The nanobody studied here covers a mostly helical surface of a bacterial PadR-family transcription regulator, where leucine, alanine and phenylalanine side chains lie among charged and polar ones. All structures and effects on binding are computed rather than measured, so they may be mistaken.

Target sequence: MKIENTKAQMRKGVLEYCILSILKDGEAYTSDILKTLKDAKMLVVEGTIYPLLTRLKNAGLLSYRWEESSSGPPRKYYELTETGRLFLKELNSTWSDLQKAVNIVTTTTPKK

Starting nanobody: QVQLVESGGGLVQPGGSLRLSCAASGFTVSDYLMTWVRQAPGKGPEWIATISTKGELAYDDSTKGRFTISRDNAKNTLYLQMTSLKPEDTALYYCAKFGLFISEYDENDPIYRGPGTQVTVSS

Structure prediction before any mutation:
Amino acid sequence: MKIENTKAQMRKGVLEYCILSILKDGEAYTSDILKTLKDAKMLVVEGTIYPLLTRLKNAGLLSYRWEESSSGPPRKYYELTETGRLFLKELNSTWSDLQKAVNIVTTTTPKK
Amino acid sequence: QVQLVESGGGLVQPGGSLRLSCAASGFTVSDYLMTWVRQAPGKGPEWIATISTKGELAYDDSTKGRFTISRDNAKNTLYLQMTSLKPEDTALYYCAKFGLFISEYDENDPIYRGPGTQVTVSS
């Protein structure tokens, strides 16, 4: 197994969870989502984020509306759907359980 | 293998009722967030009703109060009870399963879904 491929797969599901979490408190532009991820030290570029946003929209977890701009092209403004809010609640629980399990396994040193 | 098979559709008069079923195999329905989606010709998909692993419900406003999602864990089956049906409810209805993370599905099919069952509401 190649280490680079493994790292990419580990990040993929986490990025989707992060995107939904960013949207839990309100609508956001793609640029706001990217800024939040960058500030948290998750190195994500626009070429990566747009396919994830499209996937989440196609799954019915988020929607968008166009917002007119006086200084450029219209911008997409994303928000969670009601199904997206329920899925995020499930992900919060799943993530908590995963964190506990991974922490036990990776920090528990076998004796003897 | 994961499979979802919907049934219970058909032709019904306005004001009538139908109960749709979604028989699942290859997984336990209560372990996943499950949803009913409908699609009428020339329209985009419409997420109607969702049930969480803990039984929390979300409904689309257009069908709220008329449609009820439920599941029977012993039969591993998801249901949609439809009442007070209207011509605008005419659509292909299918159930869908979300993974633990959306990325566990392929790029072009972000959720597992069945082939659907047709509901036609006409006088």

Residues are numbered sequentially along each chain, not by an antibody scheme. Mutations are always in the nanobody, and each variant is built from and compared with the reference, the best design so far.

## Variant 1

In what direction, if any, would Pro110 to Leu in CDR3 move binding?

Result: Upward, by prediction, and Leu110 is carried forward. Proline touches target Asn58 and Ala59, whereas leucine reaches Arg55, Ala59 and Phe87. The longer hydrophobic side chain may fill this patch better, although the pose also shifts and nanobody Ile102 loses contacts.

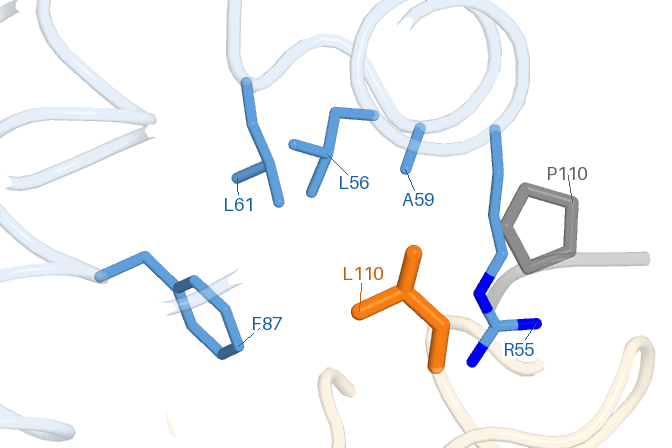
Pro110 to Leu, old side chain gray and new orange, with target Arg55, Ala59 and Phe87 among the residues in blue. Throughout, dashed lines are the polar contacts of just the one model drawn; a bond that most other predictions lack is treated as absent in the text.

## Variant 2

Is Leu110 to Pro with Ile111 to Gly positive, negative or null for affinity?

Result: Strongly negative, as modelled. Leu110 rests against target Arg55, Ala59 and Phe87, and Ile111 against Ala59. Neither replacement holds a lasting contact and the pose moves, suggesting that this end of CDR3 is an anchor.

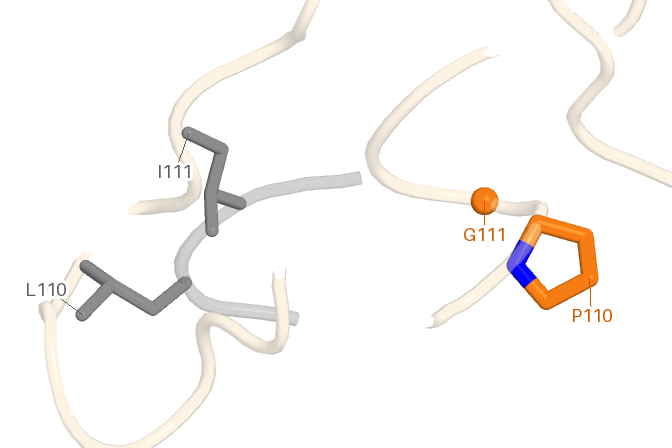
Leu110 to Pro and Ile111 to Gly, with the old nanobody overlaid on the new pose.

## Variant 3

Does Leu33 to Phe in CDR1 give a tighter or a looser binder than the reference?

Result: Looser, by prediction. The ring keeps leucine's contacts with target Leu86 and Phe87 and adds Glu90. However, nanobody Thr50 and Leu110 lose packing, and nanobody Glu56 nears the like-charged target Glu90. The extra bulk may disturb the surrounding fit.

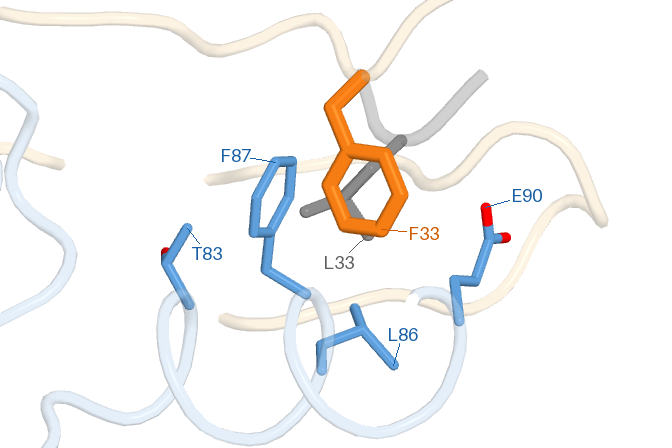
Leu33 to Phe beside target Thr83, Leu86, Phe87 and Glu90.

## Variant 4

How would Leu33 to His with Leu110 to Gln change the interaction?

Result: It is predicted to weaken greatly. Both leucines touch target Phe87, so polar replacements plausibly suit this greasy surface poorly. No reliable pose emerges, leaving the new contacts unknown.

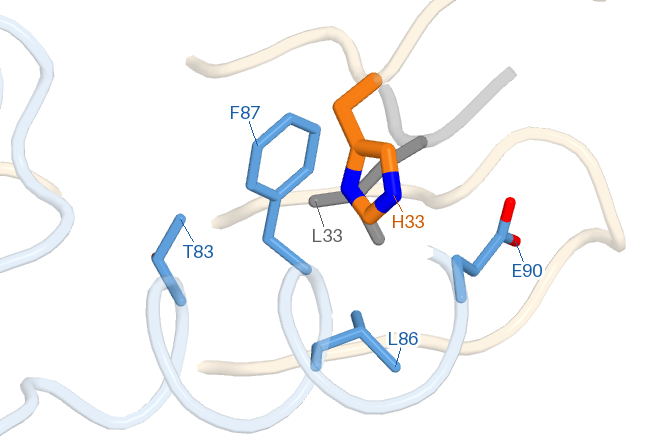
Leu33 to His with target Thr83, Leu86, Phe87 and Glu90.

## Variant 5

Would Thr53 to Ser in CDR2, with Gly99 to Pro in CDR3, make binding weaker or stronger?

Result: Stronger, as computed, and both mutations join the reference. Serine keeps threonine's hydrogen bonds to target Glu90 but not its packing. Proline settles against target Phe87, which glycine only grazes, and may stiffen the loop. Either mutation could supply the gain.

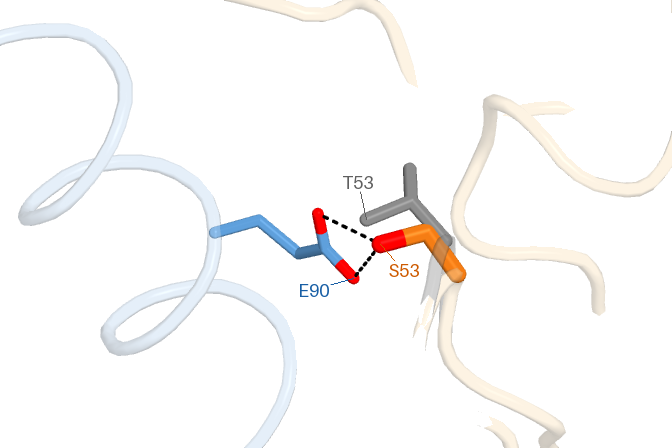
Thr53 to Ser beside target Glu90.

## Variant 6

Which way, if any, would Leu33 to Val, Ser53 to Arg and Leu110 to Gly move binding?

Result: Sharply downward, by prediction. Valine loses target Leu86, and glycine loses target Ala59. Arginine trades serine's hydrogen bonds with target Glu90 for a salt bridge and bonds to Thr94, apparently too little to offset the lost packing.

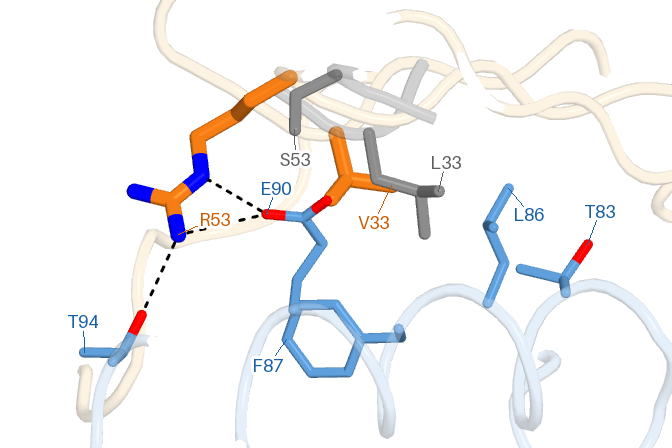
Leu33 to Val and Ser53 to Arg near target Leu86, Phe87, Glu90 and Thr94.

## Variant 7

Is Ser52 to His with Ser53 to Arg, both in CDR2, positive, negative or null for affinity?

Result: Negative, as modelled. Histidine hydrogen-bonds to target Glu90, which Ser52 hardly reaches, and arginine forms a salt bridge there. Yet Glu90 loses its hydrogen bonds from nanobody Ser53 and its contact with nanobody Leu33, so small side chains may fit better.

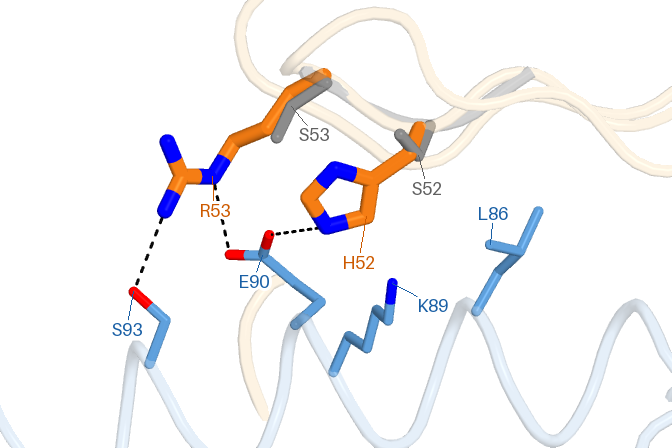
Ser52 to His and Ser53 to Arg near target Leu86, Lys89, Glu90 and Ser93.

## Variant 8

How would Phe101 to His with Leu110 to Asp, both in CDR3, change the interaction?

Result: It is expected to weaken. Phe101 nestles among target Tyr17, Leu91, Thr94 and Trp95, and the more polar histidine holds none of them. Aspartate exchanges leucine's packing on target Ala59 for a salt bridge to Arg55. Lost hydrophobic contact probably outweighs that pairing.

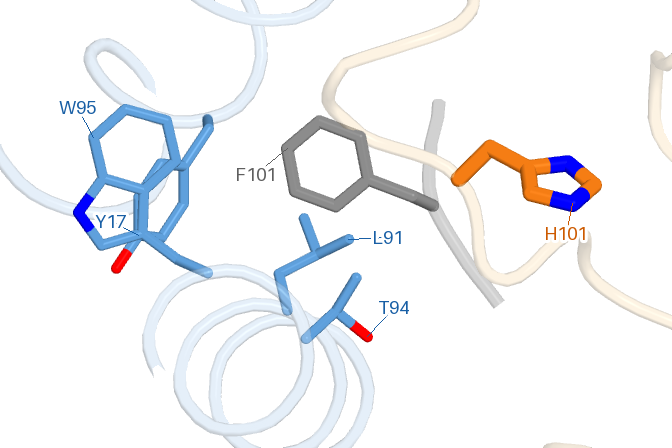
Phe101 to His with target Tyr17, Leu91, Thr94 and Trp95.

## Variant 9

Would Glu104 to Asp in CDR3 make binding weaker or stronger?

Result: Probably neither; predicted affinity is roughly equal, and the reference stays. Glutamate touches target Met10 and bonds to the Arg11 backbone, while the shorter aspartate only brushes Gln9, Lys12 and Arg55. Glutamate's contacts seem dispensable.

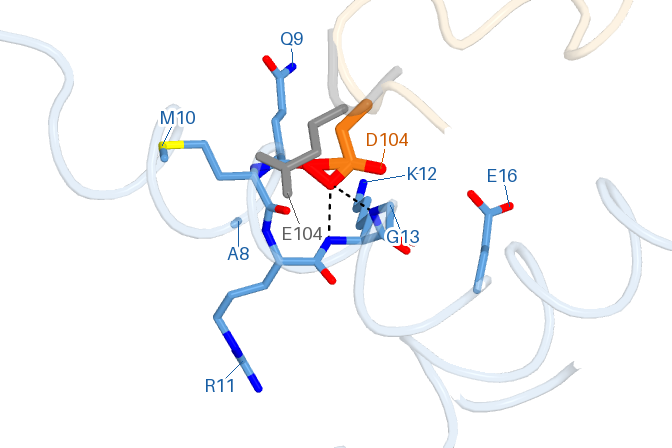
Glu104 to Asp near target Gln9, Met10, Arg11 and Lys12.

## Variant 10

In what direction, if any, would Phe98 to Tyr, Leu100 to Arg and Leu110 to Phe move binding?

Result: Upward, by prediction, and all three CDR3 mutations are kept. Tyrosine gives up target Thr83 but hydrogen-bonds to the Ala59 backbone. Arginine retains the backbone bond to target Thr94 and adds a salt bridge to Glu90. Phe110 spreads over target Arg55, Leu56, Ala59 and Leu61, where the reference's leucine touches only Ala59. No single mutation can be credited.

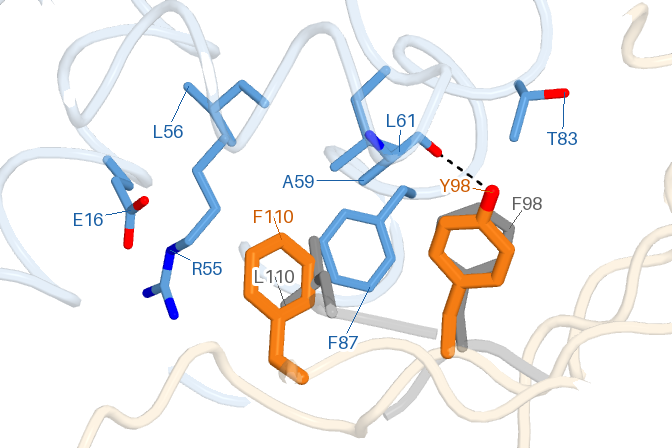
Phe98 to Tyr and Leu110 to Phe with target Arg55, Leu56, Ala59, Leu61 and Phe87.

## Variant 11

Is Leu33 to His with Ile102 to Phe positive, negative or null for affinity?

Result: Strongly negative, as computed. Histidine keeps target Leu86 and Phe87, loses Glu90 and bonds to Thr83. In CDR3, Phe102 adds target Tyr17, Leu20, Leu56 and Leu61 to isoleucine's contacts, while Arg100 loses its salt bridge. The contacts hardly explain so large a drop; a buried polar group or crowding might.

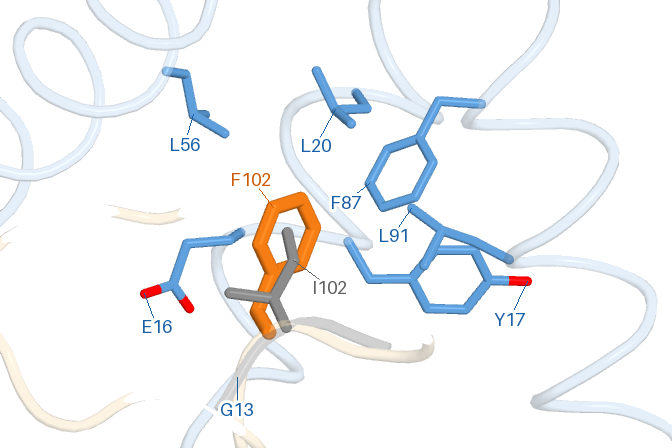
Ile102 to Phe among target Gly13, Glu16, Tyr17, Leu20, Leu56, Phe87 and Leu91.

## Variant 12

Does Glu104 to Asp with Asp109 to Ser give a tighter or a looser binder?

Result: Neither; modelled affinity about matches the reference, which stays. Position 109 in CDR3 has no stable contact either way. Salt bridges from Glu104 to target Lys12 and from Arg100 to target Glu90 disappear, suggesting that they contribute little.

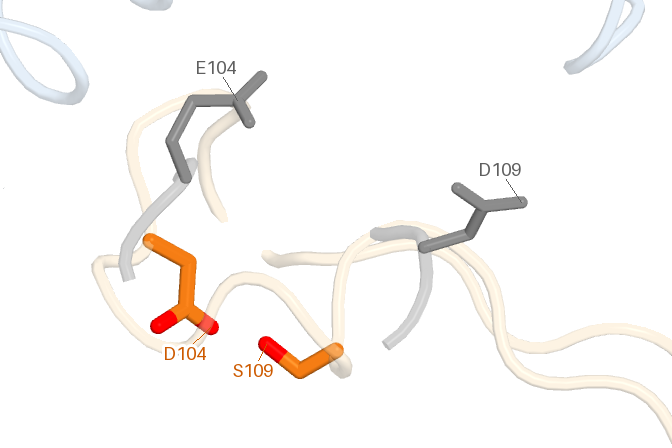
Glu104 to Asp and Asp109 to Ser, with the old nanobody overlaid on the new pose.

## Variant 13

How would Glu104 to Asp, Phe110 to Leu and Ile111 to Val change the interaction?

Result: Little change is predicted, and none is kept. Aspartate lets go of target Lys12, and valine only skims target Ala59. Leucine loses target Leu56 and Leu61 but still covers Arg55 and Ala59, which appears sufficient.

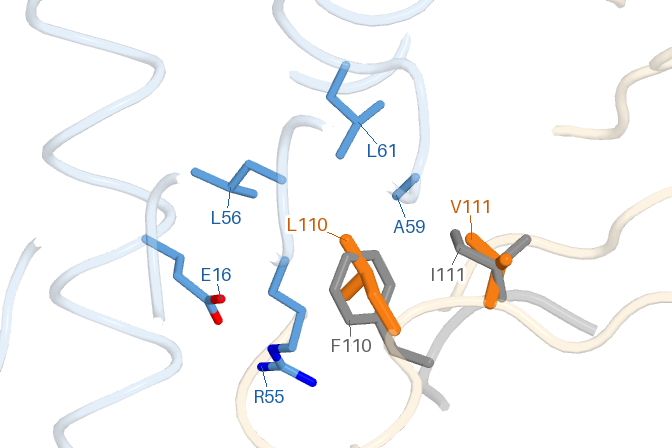
Phe110 to Leu and Ile111 to Val near target Arg55, Leu56, Ala59 and Leu61.

## Variant 14

Would Ser53 to Thr, Glu104 to Leu and Phe110 to Pro make binding weaker or stronger?

Result: Weaker, by prediction. Threonine preserves the hydrogen bonds to target Glu90, leucine loses target Lys12, and proline leaves the patch around target Ala59. Position 110 is the likeliest cause, since losing the Lys12 contact is tolerated elsewhere.

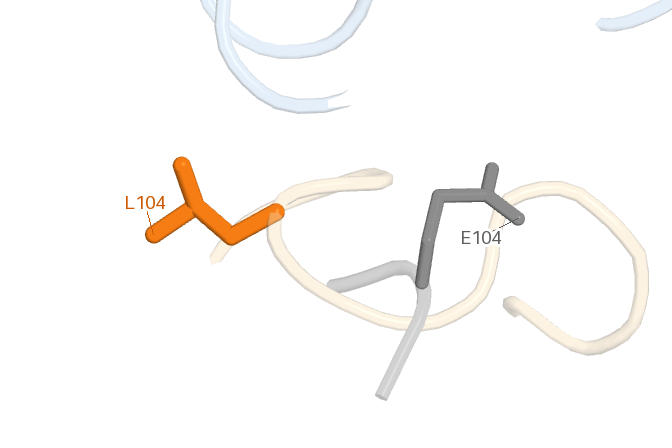
Glu104 to Leu, with the old nanobody overlaid on the new pose.

## Variant 15

Which way, if any, would Arg100 to Glu, Glu104 to Asp and Ile111 to Val move binding?

Result: Predicted binding stays about level, and the reference is unchanged. Salt bridges to target Glu90 and Lys12 vanish, but the backbone bond to Thr94 and packing against Lys12 and Ala59 persist. Charge at position 100 seems to matter little.

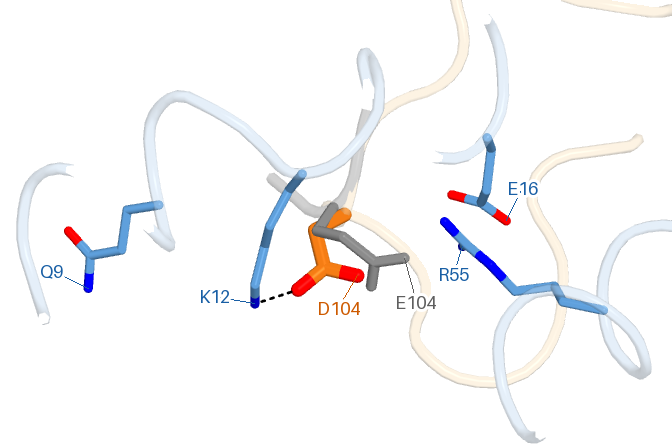
Glu104 to Asp near target Gln9, Lys12, Glu16 and Arg55.

## Variant 16

Are Pro99 to Ser, Arg100 to Leu and Phe110 to Gly together positive, negative or null for affinity?

Result: Negative, as modelled. Their contacts with target Phe87, Glu90, Thr94 and the Ala59 patch fade or vanish. The pose shifts, and nanobody Phe101 loses target Tyr17, Thr94 and Trp95, suggesting that these residues together help position CDR3.

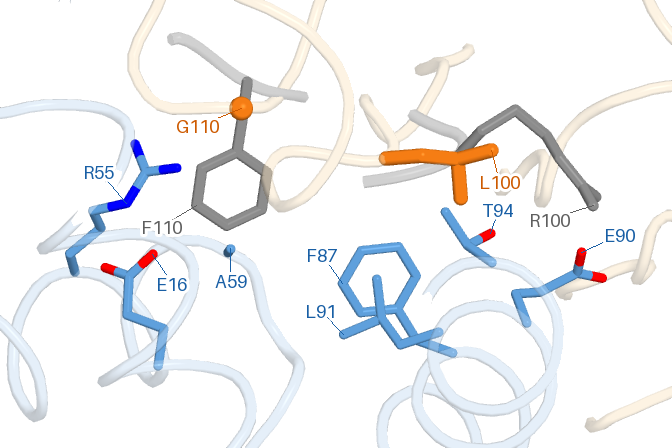
Arg100 to Leu and Phe110 to Gly with target Arg55, Ala59, Phe87, Glu90 and Thr94.

## The final design

Variant 10 is the overall best, predicted to bind far better than the start. It carries Thr53 to Ser, Phe98 to Tyr, Gly99 to Pro, Leu100 to Arg and Pro110 to Phe.

Final nanobody: QVQLVESGGGLVQPGGSLRLSCAASGFTVSDYLMTWVRQAPGKGPEWIATISSKGELAYDDSTKGRFTISRDNAKNTLYLQMTSLKPEDTALYYCAKYPRFISEYDENDFIYRGPGTQVTVSS

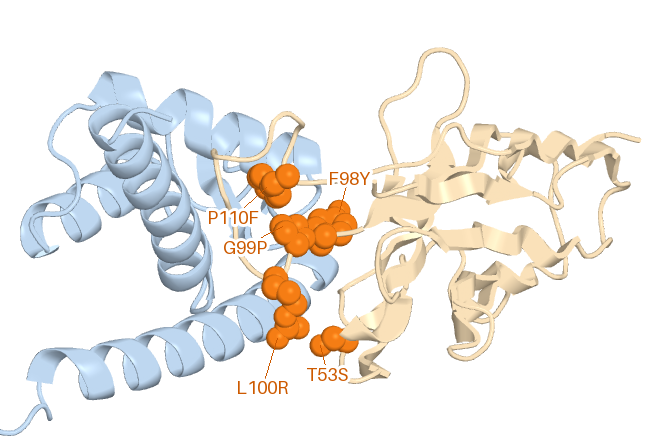
The final complex, target pale blue and nanobody pale orange, with side chains that differ from the start as orange spheres.

The predictions favor hydrophobic coverage of the target around Ala59 and Phe87. In the nanobody, that means leucine or phenylalanine at 110, leucine at 33 against target Leu86 and Phe87, and Phe101 and Ile102 around target Leu91. They also favor a small hydrogen-bonding residue at 53 facing target Glu90, along with Pro99 and Tyr98. Among these, only positions 33 and 110 are tested alone, so the other preferences are less certain.

Salt bridges from nanobody positions 100 and 104 appear optional. The predictions disfavor phenylalanine at 33, and combinations that put histidine or valine there, bulky residues at 52 and 53, histidine at 101, phenylalanine at 102, or proline, glycine or a polar side chain at 110.